User: The target is the transcriptional regulator SlyA: MTQMPAPKTRKAAAASTPKPAVPAKLDFDLLPGLIGYQLRLTQLAIFGDFGHSLLDQAISPGRFGVLVLIGANPGMTQSRLALATQLDRSTMVAVIDQLEARHLVERRSAPNDRRSNALWLTEDGKKLLRAMKRRVRAHETHIAAALGDDDTARLIDMLARIRKHLQPKQAGQD

The starting design is an 82-residue minibinder: MSEEERAALLEYLRRLINSLAYLKGDLLFAAIQVEYGLKNYDKLSEEDKELLKKKIKEFKQARKEVEAAVERILDTIDKLMQ

Structure prediction before any mutation:
Amino acid sequence: MTQMPAPKTRKAAAASTPKPAVPAKLDFDLLPGLIGYQLRLTQLAIFGDFGHSLLDQAISPGRFGVLVLIGANPGMTQSRLALATQLDRSTMVAVIDQLEARHLVERRSAPNDRRSNALWLTEDGKKLLRAMKRRVRAHETHIAAALGDDDTARLIDMLARIRKHLQPKQAGQD
Amino acid sequence: MSEEERAALLEYLRRLINSLAYLKGDLLFAAIQVEYGLKNYDKLSEEDKELLKKKIKEFKQARKEVEAAVERILDTIDKLMQ
């Protein structure tokens, strides 16, 4: 059995100090230096700040995103929306069902194309989307006040660059 | 199973994982809104108490959607492991 050599002997420095009677501050070690840790904390803070409202709106970030896409692309099919968002079909059906139940979105089928599940905003959906865009823009301005315009743009670019670097290769690109 | 069938299942699994991430966001946001309403409950108008009930229903629905996505992931894993 080989014993490891001892480190050089150092002067008798105080190797330990008495612990205080009150709890010591928690050491977060490497966590604050991790991008993923900061992203998770920032998401909670942003959601907390934005979610302090009891307004009857389709408020979730995911539902807002789907409404935005339908509004910008009237007549878009559910299949294309699922592909664009990279969600499975059953999840997209459930999301659209809920938006339709709230009278924000409607499905249309043409007699000549029985497989069409084209999506349109209702008038109520357009109204809600406009109101939500105003709230989201105001909230983005509130968040951006912590950084200033230039740093906000840089942050968005940096996040996009990380996401692009980590994306899986698309099928057919091999 | 064929290589084509396996590739299709793996693509479906990837999309299910994306859906789980999406649905997790909805669940978290709904939970935050419910917490806010409960924290301020004594100061809520009757109208705001009704809105809180709607948010609790949204939280329960978000939970069901996460559960459904997890069930589909497990089914897909079972198929891939055969």
């Amino acid at each position: 059995m080989t014993q490891m050599p001892a480190p050089k002997t150092r002067k008798a420095a105080a190797a330990s100090t008495p612990k205080p009677a009150v709890p010591a501050k928690l050491d977060f070690d490497l966590l604050p230096g991790l991008i993923g840790y900061q992203l998770r904390l920032t998401q909670l803070a942003i959601f907390g700040d934005f979610g302090h409202s009891l307004l009857d709106q389709a408020i979730s970030p995911g539902r807002f995103g789907v409404l935005v896409l339908i509004g910008a692309n009237p007549g878009m099919t559910q299949s294309r929306l699922a592909l664009a968002t990279q969600l499975d079909r059953s999840t997209m059906v459930a999301v659209i069902d809920q938006l339709e139940a709230r009278h924000l979105v409607e499905r249309r089928s043409a007699p000549n194309d029985r497989r069409s599940n084209a999506l349109w905003l209702t008038e109520d959906g357009k109204k809600l989307l406009r109101a939500m865009k105003r709230r989201v823009r105001a909230h983005e301005t509130h968040i951006a006040a912590a950084l200033g315009d230039d740093d906000t743009a840089r942050l968005i670019d940096m996040l996009a660059r990380i996401r692009k670097h980590l994306q899986p290769k698309q099928a057919g690109q091999d | 199973m064929s290589e084509e069938e396996r590739a299709a299942l793996l693509e479906y699994l990837r999309r299910l994982i994306n859906s789980l991430a999406y649905l997790k966001g909805d669940l978290l946001f709904a939970a935050i809104q419910v917490e806010y309403g409960l924290k301020n409950y004594d100061k809520l108008s009757e109208e705001d108490k009704e809105l809180l009930k709607k948010k609790i229903k949204e939280f329960k629905q978000a939970r069901k959607e996460v559960e459904a996505a997890v069930e589909r992931i497990l089914d897909t894993i079972d198929k891939l492991m055969q």

How does it sit on the target?

Model: All structures and outcomes here are computed predictions, untested by experiment. Helix 1 makes most of the contacts. Its residues from R14 to D26 meet the target around Q86, L87, D88, T91, S60 and G62. Farther along, binder L28, F29 and I32 gather around target F47. Helix 2 adds mostly polar contacts.

User: What does L16F+L23M do?

Model: It comes out far behind the start in the prediction. The two helix 1 leucines rest against target D88 and T91, respectively. The variant cannot be placed reliably, so there are no new contacts to interpret, and neither change can be singled out.

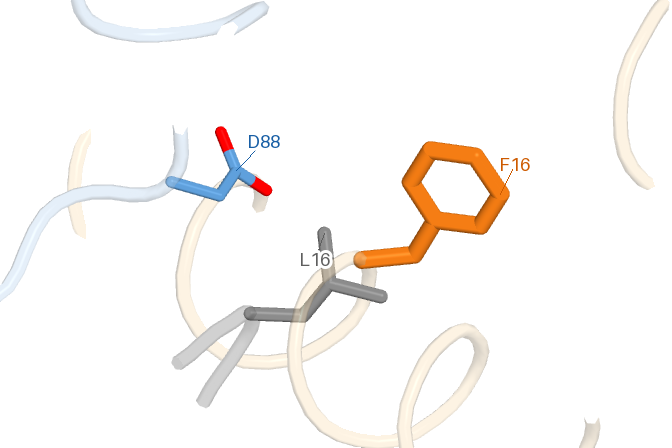
L16F beside target D88, with the old side chain gray, the new one orange and target residues blue. These views use one predicted model apiece and draw its polar contacts as dashes; the text counts only contacts that most of the models share.

User: And Q33H?

Model: This also falls far behind. Binder Q33, on helix 1, lies against target G51. A rigid ring may fit poorly so close to the target helix, but the variant's position is too uncertain to tell.

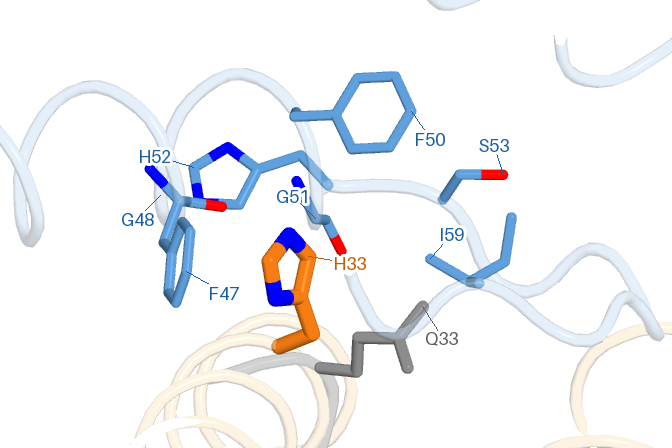
Q33H laid onto the earlier design's pose, near target F50, G51 and H52.

User: How does N18E fare?

Model: It comes out behind the start. On helix 1, N18 hydrogen-bonds to the backbone of target Q86. Glutamate still touches Q86 but loses that bond, probably because it has no amide hydrogen to donate. A new bond from binder Y36 to the backbone of target H52 does not make up the difference.

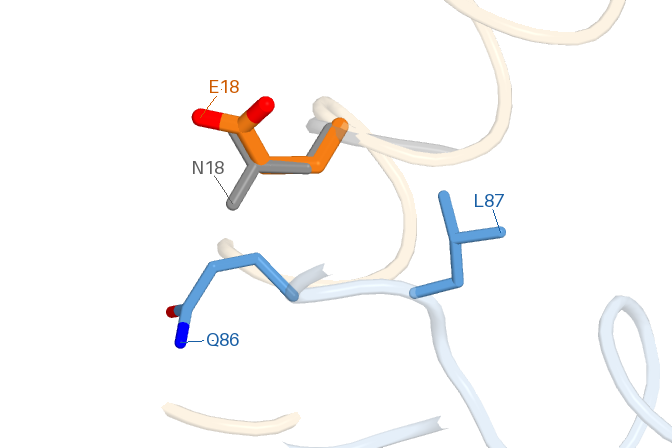
N18E with target Q86 and L87.

User: What about E65D+A69V, on helix 2?

Model: The prediction puts it ahead, making it the best design so far, and both changes carry forward. The shorter aspartate keeps the hydrogen bond to target Q98, while valine grazes target D88 and T91, where alanine had no consistent contact. Binder N18 and F29 lose some packing. These small shifts do not clearly explain the gain or show which change is responsible.

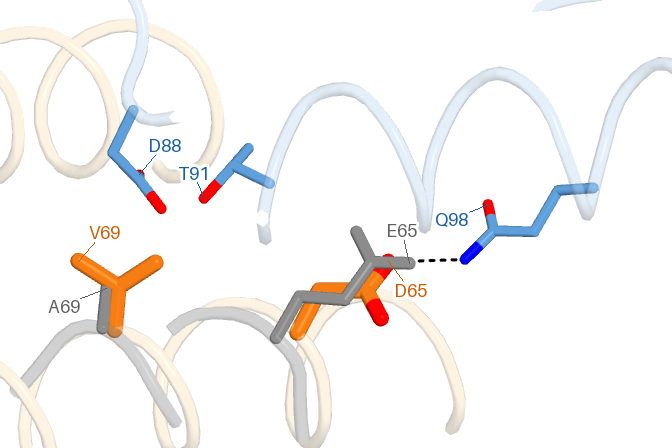
E65D+A69V with target D88, T91 and Q98.

User: What happens with R15K?

Model: It finishes about level with the best design so far, and R15 stays. In this comparison either side chain on helix 1 leans on target D88, keeping a positive charge near that acid. Binder N18 also regains its packing against target Q86.

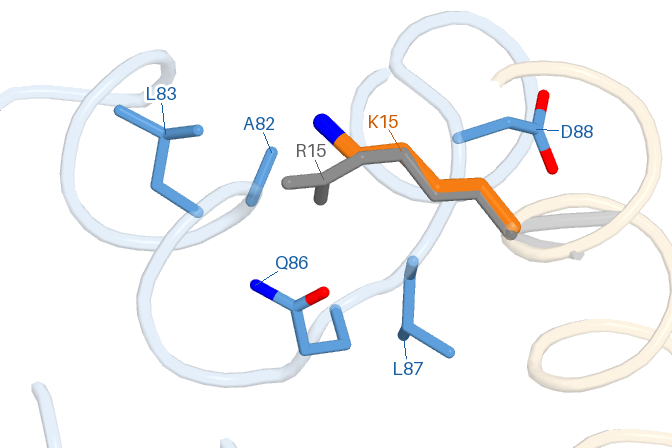
R15K near target Q86, L87 and D88.

User: And L23E?

Model: This variant comes out ahead and becomes the best design so far. Leucine at this helix 1 position only rests against target T91. Glutamate keeps that contact and adds a salt bridge to target R63, a likely source of the gain. Elsewhere, binder Y12 now meets target D88, and binder R72 hydrogen-bonds to target T91.

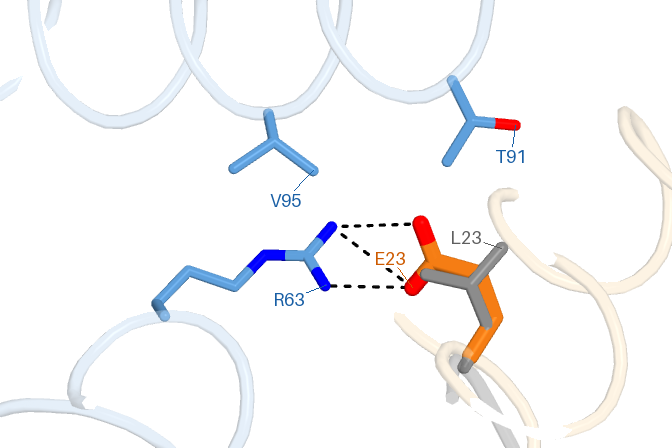
L23E with target R63, T91 and V95.

User: With E23 in place, what does Q33H+R72K give?

Model: It trails in the prediction. H33 touches target G51 and Q57 but lacks the bond that glutamine now makes to the backbone of target L54. On helix 2, K72 hydrogen-bonds to target S90, giving up arginine's salt bridge to D88 and bond to T91. Arginine's broad tip can engage more partners than lysine's, though either change could carry the cost.

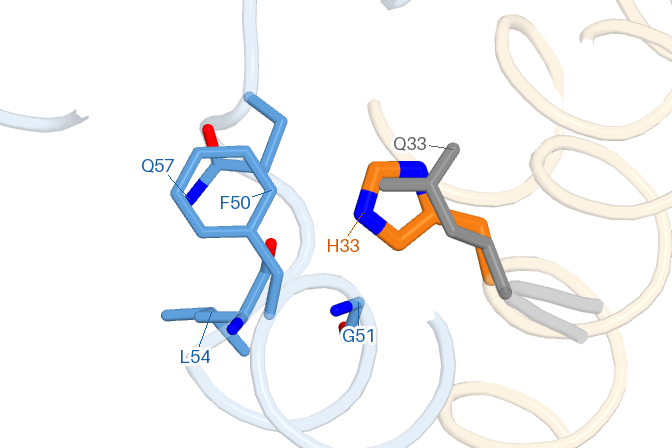
Q33H with target G51, L54 and Q57.

User: How about L16M+E23K?

Model: That lands far behind. Methionine lies against target D88 much as leucine does. K23 loses the salt bridge to target R63 and only brushes T91, V95 and Q98. Binder D26 and D65 lose their own bridges to R63 too. The charge reversal probably disrupts this acidic cluster, although its effect is not separated from that of L16M.

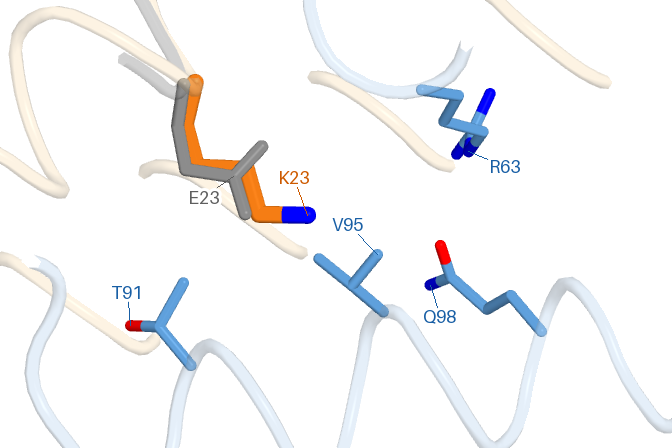
E23K among target R63, T91, V95 and Q98.

User: What does Y22L do?

Model: The prediction is about even, so Y22 remains on helix 1. Leucine preserves the packing against target G62 and L87, but drops the contact with V95 and the hydrogen bond to the G62 backbone. That suggests tyrosine's hydroxyl and extra reach are dispensable.

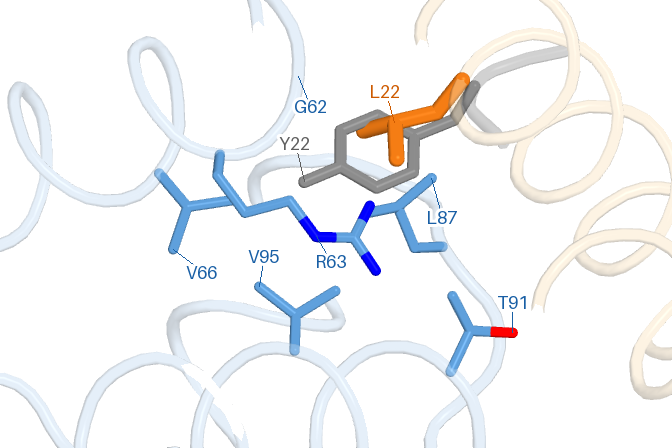
Y22L with target G62, L87 and V95.

User: And N18K+E23F?

Model: The pair comes out far behind. K18 touches target Q86 without asparagine's backbone bond. F23 covers target T91 and V95 but cannot form a salt bridge with R63. Both changes trade a specific polar interaction for packing, and either or both may matter.

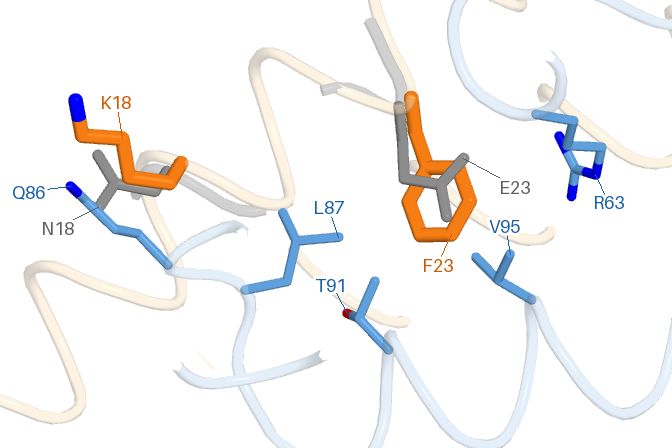
N18K+E23F with target R63, Q86, T91 and V95.

User: Where does Y36V+D65T end up?

Model: Far behind the best design so far. Valine, late in helix 1, still meets target H52 but has no hydroxyl to bond with its backbone. Threonine only skims target R63 and Q98, where aspartate makes a salt bridge and a hydrogen bond. The lost polar links plausibly explain the drop, in unknown shares.

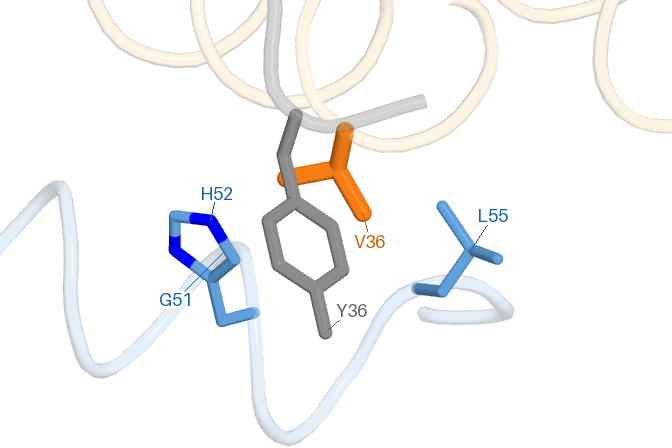
Y36V beside target G51, H52 and L55.

User: What about D26E+Y36S?

Model: It roughly ties and is not carried forward. Like aspartate, E26 bonds to target S60 and the G62 backbone and pairs with R63. Serine keeps tyrosine's contact with target H52, including the backbone bond. These helix 1 positions seem to tolerate a different size when the bonding group survives.

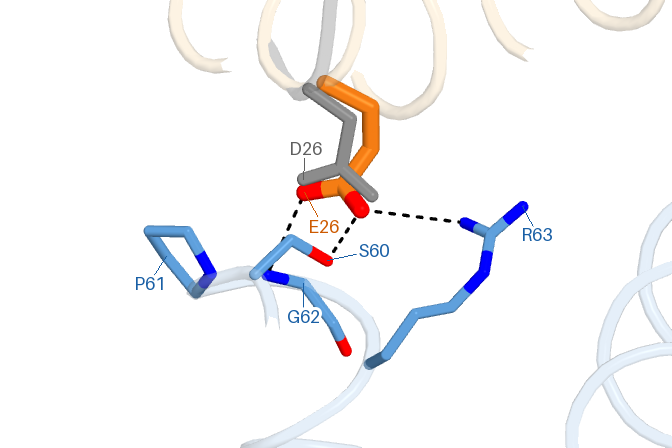
D26E with target S60, G62 and R63.

User: How does Y22R compare?

Model: It comes out behind in the prediction. Arginine keeps tyrosine's packing against target G62 and L87 while losing the backbone bond and the V95 contact. Leucine loses those without penalty, so a likelier cause is the positive charge near target R63. Binder R72 also loses its salt bridge to target D88.

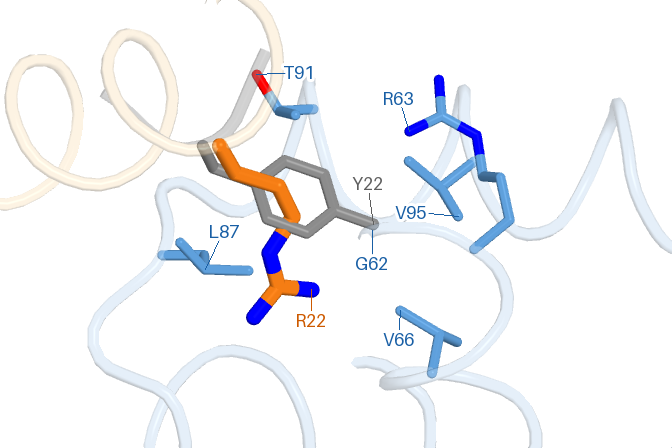
Y22R near target G62, R63 and L87.

User: And I32F?

Model: It makes no real difference, and I32 stays. From helix 1, isoleucine sits against target F47 and G48. The larger ring also reaches target L44 and H52, while binder R14 loses its bond to target Q86. There appears to be room here, but no net reward for filling it.

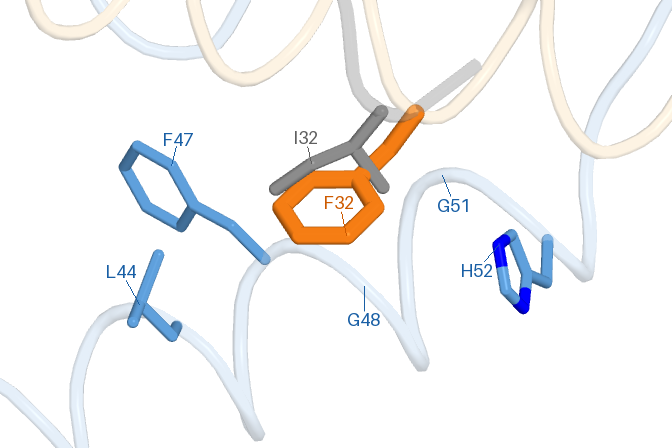
I32F with target L44, F47, G48 and H52.

User: What does D26F+R72M give?

Model: The prediction places it far behind. F26 lies against target S60 and R63 with none of aspartate's hydrogen bonds or charge pairing. M72 still touches target S90 but loses the polar links to D88 and T91. Binder S19 and Y22 gain hydrogen bonds, yet nonpolar side chains seem ill suited to at least one of the changed sites.

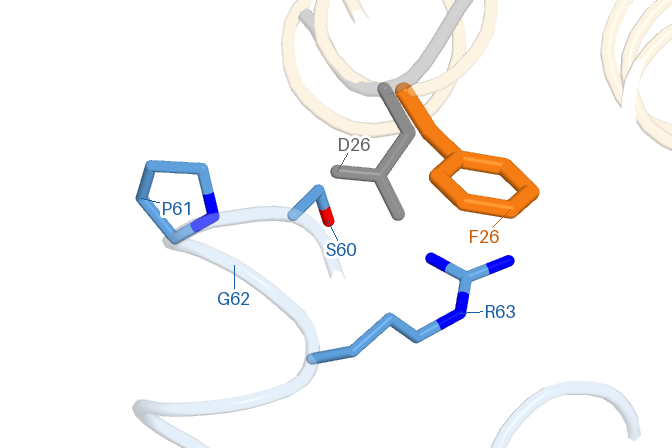
D26F with target S60, G62 and R63.

User: And R15K+N18H?

Model: This variant comes out behind. K15 stays against target D88 but lacks the packing and backbone bond that arginine now makes with target L87. H18 bonds to target Q86, though no longer to its backbone. R15K alone is level in the earlier design, which points toward N18H, but arginine's additional contacts here leave that uncertain.

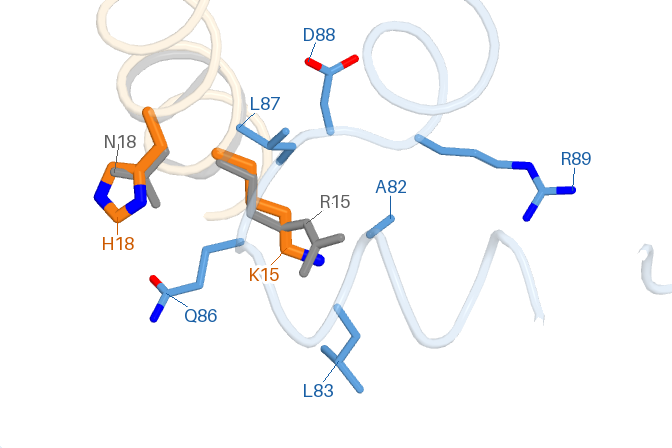
R15K+N18H with target Q86, L87 and D88.

User: Which design is best overall?

Model: The one with L23E+E65D+A69V, which comes out far ahead of the start and has a confidently predicted interface: MSEEERAALLEYLRRLINSLAYEKGDLLFAAIQVEYGLKNYDKLSEEDKELLKKKIKEFKQARKDVEAVVERILDTIDKLMQ

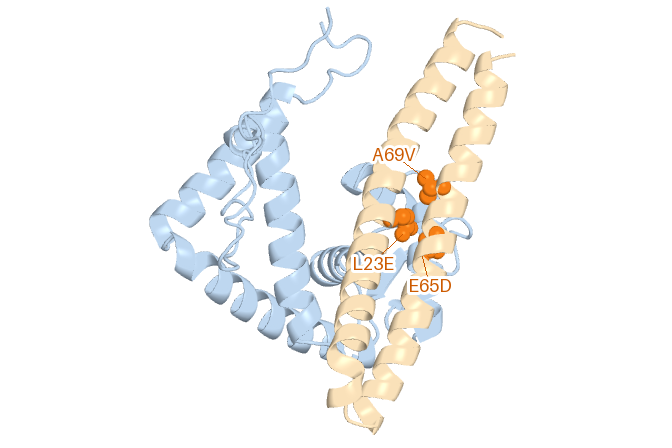
The whole final complex, with the target pale blue, the binder pale orange and side chains that differ from the start as orange spheres.

User: What does this target want from a binder?

Model: The predictions favor acidic side chains around target R63, at binder positions 23, 26 and 65. The evidence is clearest for E23, and position 26 appears to accept either acid. They also favor binder N18 bonding to the backbone of target Q86, binder R72 spanning target D88 and T91, and glutamine over histidine at 33. A hydroxyl at binder position 36 preserves the bond to the backbone of target H52.

Binder R15, L16 and S19 surround target D88, while binder L28, F29 and I32 supply hydrophobic packing around target F47, although 19, 28 and 29 are never varied. Binder position 32 accepts isoleucine or phenylalanine, and 22 accepts tyrosine or leucine.

For predicted binding, avoid positive charge at binder positions 22 and 23, and avoid exchanging the salt bridges to target R63 and D88 for nonpolar bulk.